Researcher: This site on a winged helix-turn-helix transcriptional regulator from Rothia mixes arginines, histidines and other polar groups with a few exposed nonpolar side chains. How does a 73-residue minibinder cover the greasy parts without stranding charges away from water?

Target: MTQSHHADRHKNSAEANTDHADHTAHVHEAPASAPLFEGSGPKDWEEQFGPSVAIFSALANPLRLAIAHHLVHRPHSVSELHTCLGISQPLASHHLRILREAHVIDREQHGRTTIYRLKDHHISHIVTDVHEHMREHHAD

Starting binder: MSFEERAEEIFDEAMERIKEGGSIEDALTSEELQELKDEWKEQLREAGAEDEVTDDDAEEDVFDYLDELKAAR

Modeller: The starting binder has no reliable pose on the target. All structures here are computed, and every verdict on binding is a prediction from a modelled interface, not a measurement. Each candidate is compared with the reference, the best design so far.

Researcher: What does Q43L do, in the binder's second helix?

Modeller: Predicted affinity is about the same. Leucine replaces a polar amide with hydrocarbon, but the binder still finds no convincing placement. The start remains the reference.

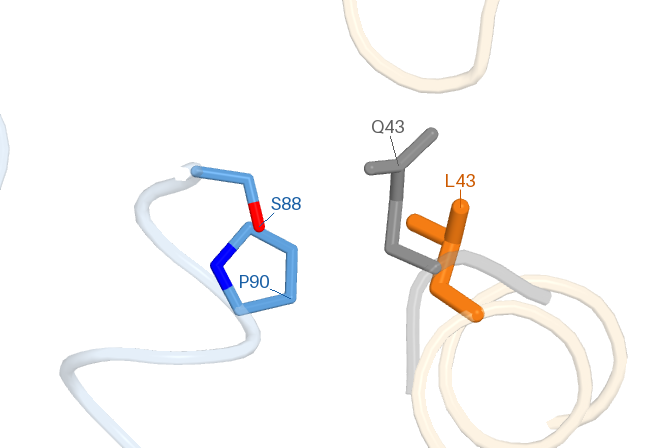
Q43L near target S88 and P90, with the old side chain gray, the new one orange and target residues blue. In every panel, a dashed line is a polar contact in that particular model; a bond that most other predictions lack is treated as absent in the text.

Researcher: And Q43F/D51E/D57E?

Modeller: That is predicted to improve binding, and it becomes the reference. A defined pose appears, with F43 against target L91. E51, in a binder loop, forms a salt bridge with target R64. E57, in the third helix, lies along target R97 and pairs with its charge, though the target's acidic E101 is close. Glutamate reaches farther than aspartate and phenylalanine offers a broad nonpolar face, but no single mutation can take the credit.

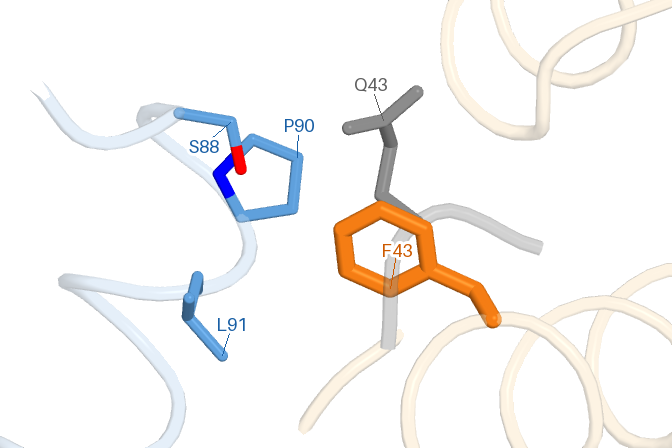
Q43F with target S88, P90 and L91.

Researcher: What about F3Y, in the first helix?

Modeller: It ranks far lower. F3 rests on target P90, and with tyrosine the pose becomes uncertain. Only a hydroxyl is added, so perhaps there is no room or polar partner for it. F3 stays.

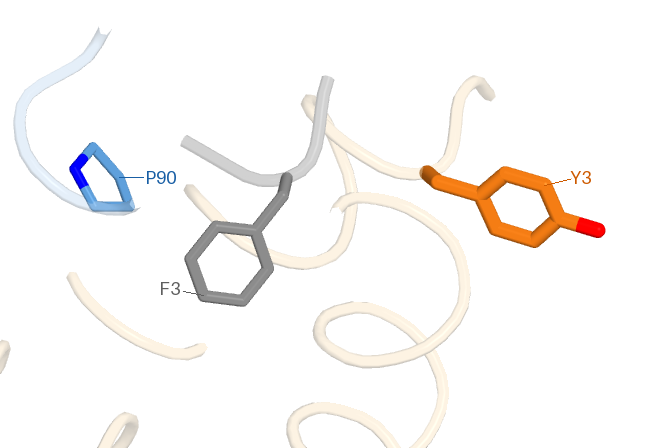
F3Y overlaid on the earlier design's pose, beside target P90.

Researcher: How does E4Y/D64Y/Y65F fare?

Modeller: The modelled interaction gets much weaker, with no dependable pose. In the reference, binder E4 and Y65 both touch target P90, while D64 pairs with target R107. Removing two acids may be costly against an arginine-rich surface, but the effects can't be separated.

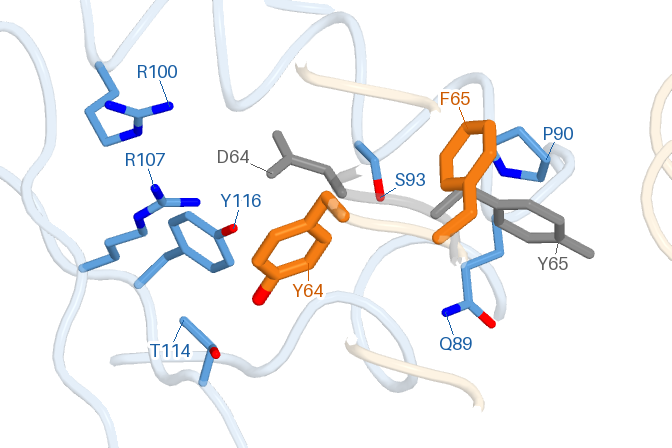
D64Y/Y65F overlaid on the earlier pose, with target residues including Q89, P90 and R107.

Researcher: Suppose we take F3I/E57A/Y65L.

Modeller: Predicted affinity is far lower, and the placement is unresolved. Both rings that meet target P90 become aliphatic, and alanine cannot keep the salt bridge to target R97. Any of these could matter. The reference stands.

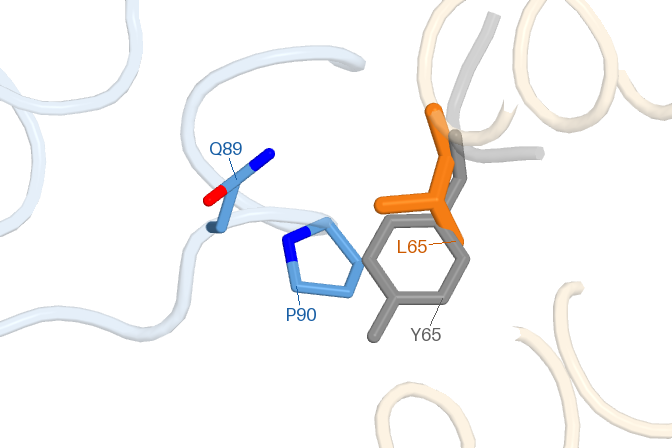
Y65L with target Q89 and P90.

Researcher: What happens with D64E alone, in the third helix?

Modeller: It scores below the reference. Aspartate pairs with target R107, whereas the glutamate version has no trustworthy pose. The charge is unchanged, so the extra methylene presumably fits this spot less well.

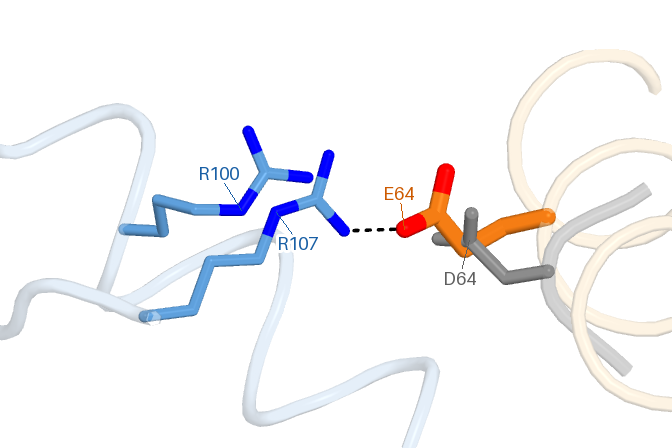
D64E with target R100 and R107.

Researcher: And E57H/K70Q/A71D, along the same helix?

Modeller: That is predicted to impair binding severely, leaving no clear pose. Histidine gives up the negative charge facing target R97. Binder K70 and A71 hydrogen-bond to target R112 through the backbone, so those contacts don't directly explain a side-chain preference. The blame can't be assigned to one mutation.

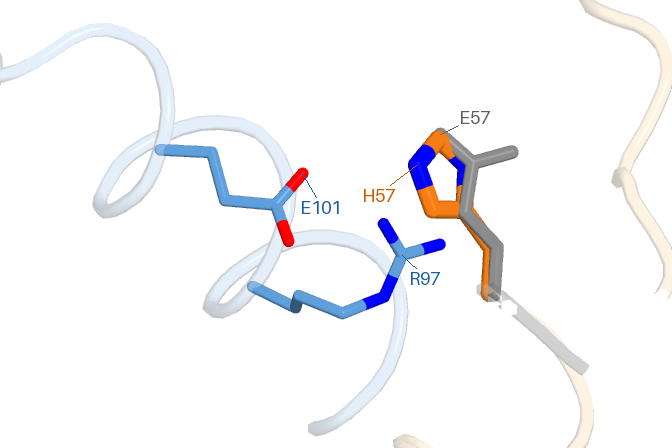
E57H overlaid on the earlier pose, with target R97 and E101.

Researcher: What does L44A do in the second helix?

Modeller: The modelled interaction gets weaker. L44 leans against target H94, and with alanine the binder no longer docks convincingly. A methyl group is probably too short to cover the histidine ring, so leucine stays.

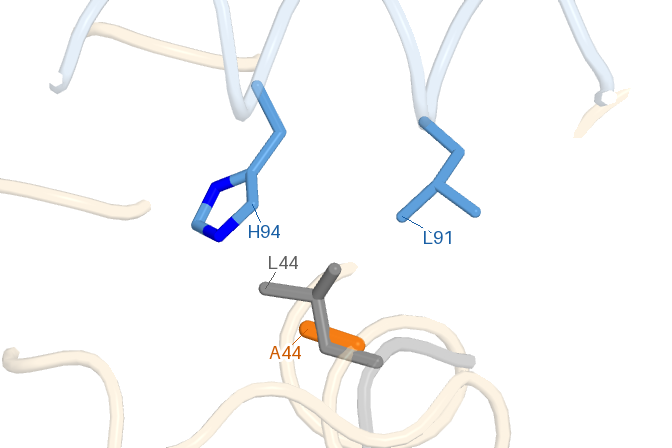
L44A with target L91 and H94.

Researcher: How about E60F, in the third helix?

Modeller: It ranks much lower. E60 lies against target R97 and forms a salt bridge with R100, despite the nearby target E101. Phenylalanine removes that charge repulsion, yet the pose dissolves. I infer that pairing with arginine matters more here than avoiding the neighbouring acid.

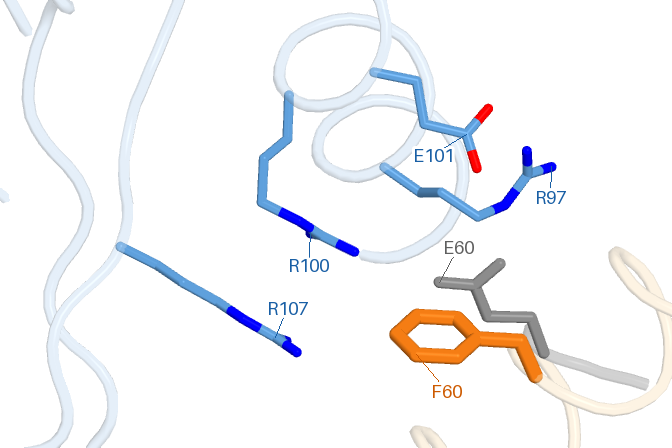
E60F with target R97, R100, E101 and R107.

Researcher: And E68W, farther along that helix?

Modeller: Predicted affinity is higher, and W68 is carried forward. Glutamate sits against target V78, a nonpolar neighbour that offers its charge nothing. Tryptophan instead hydrogen-bonds to target S79 and packs against Q89, which binder Y65 now touches too. A neutral side chain that can both pack and donate a hydrogen bond seems to suit this area.

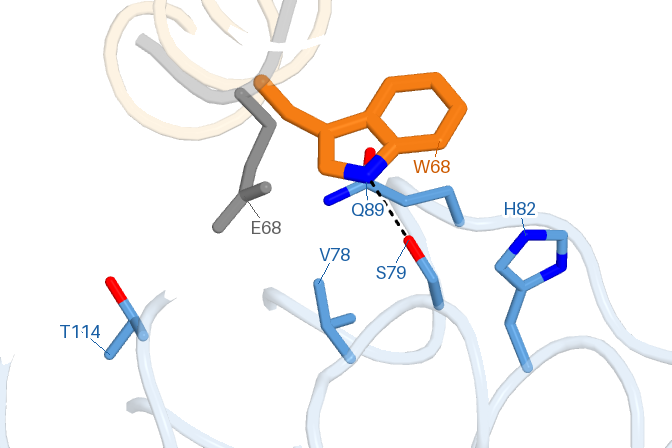
E68W with target V78, S79, H82, Q89 and T114.

Researcher: With W68 in place, what does F3Y do?

Modeller: It scores far below the new reference. The contact between F3 and target P90 again gives way to an uncertain pose, so W68 doesn't compensate.

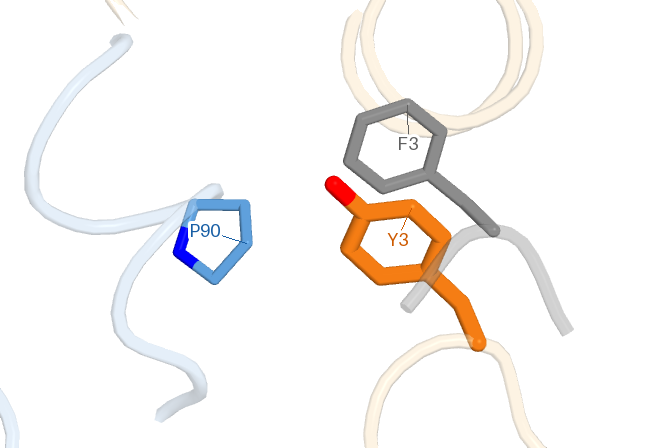
F3Y beside target P90.

Researcher: What about L44F?

Modeller: Predicted affinity is essentially unchanged. Where leucine meets target H94, phenylalanine also reaches L91 and H95, and binder E60 gains a salt bridge to target R97. However, F43 loses target L91, and E57 moves away from both its partner R97 and the repelling E101. This looks like an even exchange, and the reference keeps L44.

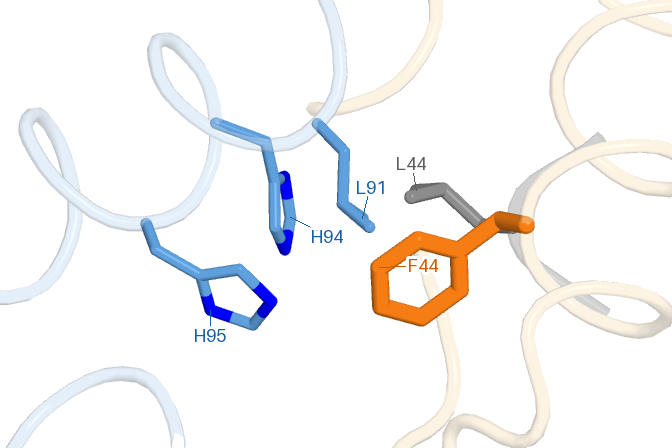
L44F with target L91, H94 and H95.

Researcher: And W40F, also in the second helix?

Modeller: The modelled interaction gets much stronger, making this the reference. Tryptophan presses on target P90 and H94, while phenylalanine only grazes them. Meanwhile binder F43 gains contact with P90, and A47 with target L91. The smaller ring may let the helix settle closer, so its neighbours fit better.

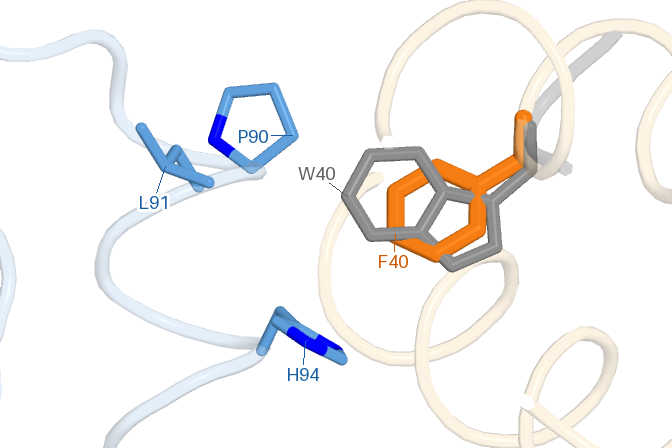
W40F with target P90, L91 and H94.

Researcher: How does E4K/F43L/D64L compare?

Modeller: It ranks far lower and has no reliable pose. Lysine reverses a charge beside target P90, and leucine replaces the F43 ring covering P90 and L91. D64, which now only brushes target Q89, S93 and R107, turns nonpolar. Poorer packing and less negative charge are both plausible causes, but neither is isolated.

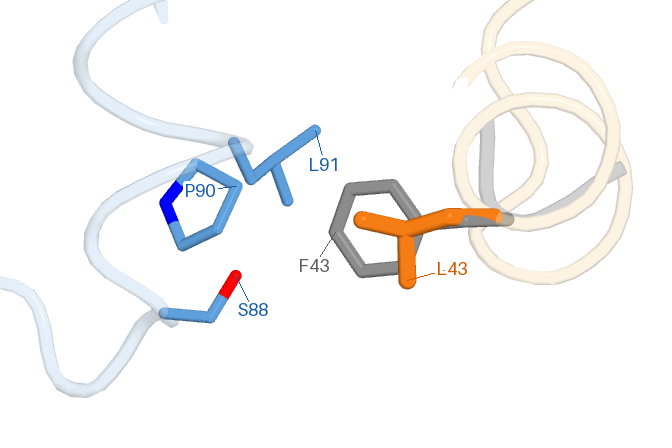
F43L with target S88, P90 and L91.

Researcher: What about F11A, in the first helix?

Modeller: It is predicted to impair binding greatly. F11 has no persistent contact with the target, so interface contacts don't explain why the pose is lost. The ring may support the binder's own helix packing. It stays.

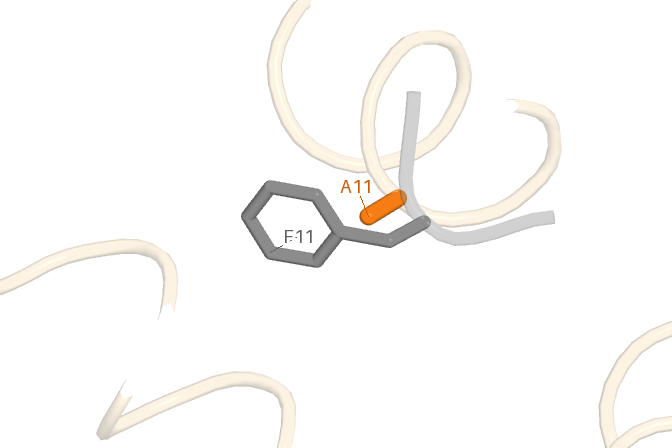
F11A, with no target residue close enough to draw.

Researcher: And W68Q?

Modeller: It ranks about level with the reference. Glutamine gives up the hydrogen bond to target S79 but bonds to Q89 and S93, while packing against V78 and Q89. Binder D64 also regains its salt bridge to target R107. A large ring apparently isn't required, since another neutral hydrogen-bonding group serves. The reference retains W68.

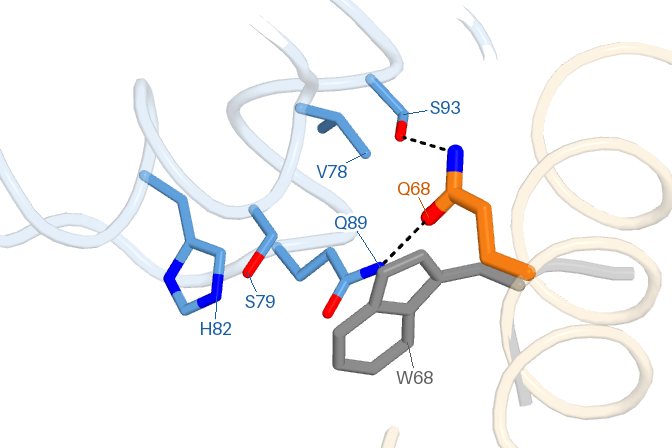
W68Q with target V78, S79, H82, Q89 and S93.

Researcher: What does M1P do at the binder's N-terminus?

Modeller: The modelled interaction holds steady. Neither residue makes lasting contact with the target, and proline's rigidity probably matters little at a loose end. M1 remains.

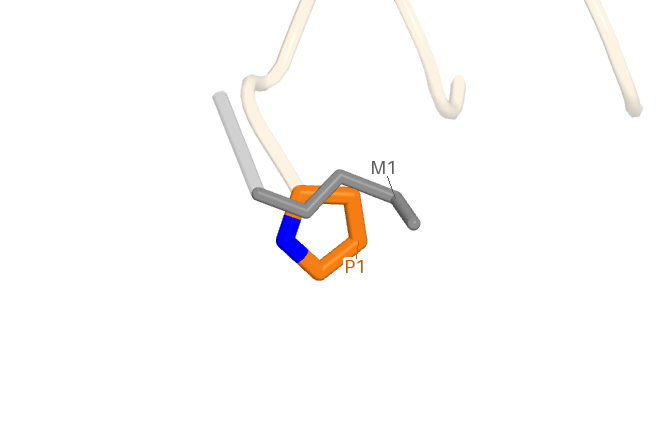
M1P, with no target residue near enough to show.

Researcher: And F3Y, with both F40 and W68 present?

Modeller: Predicted affinity is again far lower. Phenylalanine sits on target P90, and tyrosine leaves the placement in doubt. The same result in three backgrounds suggests that this position tolerates the hydroxyl poorly.

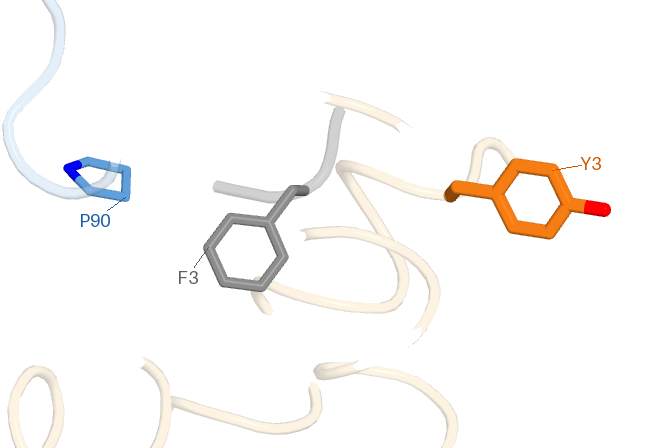
F3Y overlaid on the earlier design's pose, next to target P90.

Researcher: Which design comes out best overall?

Modeller: The one carrying W40F/Q43F/D51E/D57E/E68W. It ranks far above the start, and its predicted interface is well defined.

Final binder: MSFEERAEEIFDEAMERIKEGGSIEDALTSEELQELKDEFKEFLREAGAEEEVTDDEAEEDVFDYLDWLKAAR

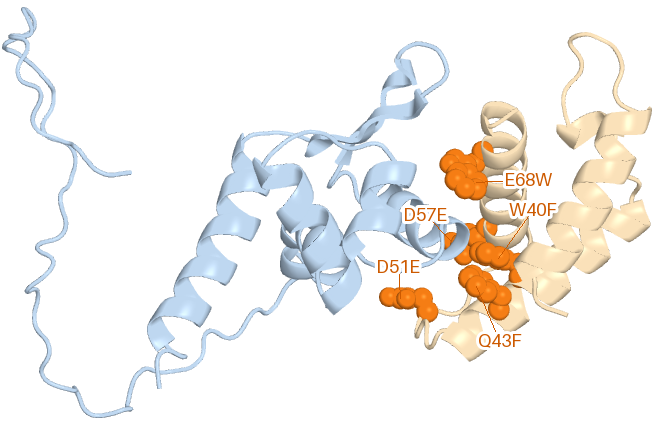
The whole final complex, with the target pale blue, the binder pale orange and side chains that differ from the start as orange spheres.

Researcher: So what does this target want from a binder?

Modeller: The predictions favor close nonpolar packing around target P90, L91 and H94, flanked by acids. Binder F3, E4, F43 and Y65 surround P90, F43 and A47 cover L91, and leucine or phenylalanine at 44 meets H94. Position 40 does better with phenylalanine than tryptophan.

Among the binder's acids, E51 pairs with target R64, E57 and D61 with R97, and E60 with R100. D61 also hydrogen-bonds to H94. Position 68 favors a neutral hydrogen-bonding side chain, tryptophan or glutamine, near target Q89, and the backbone of A71 bonds to target R112.

The predictions argue against tyrosine at binder position 3, alanine at 44, phenylalanine at 60 and even a longer acid at 64. They also favor keeping F11, although it makes no steady contact with the target.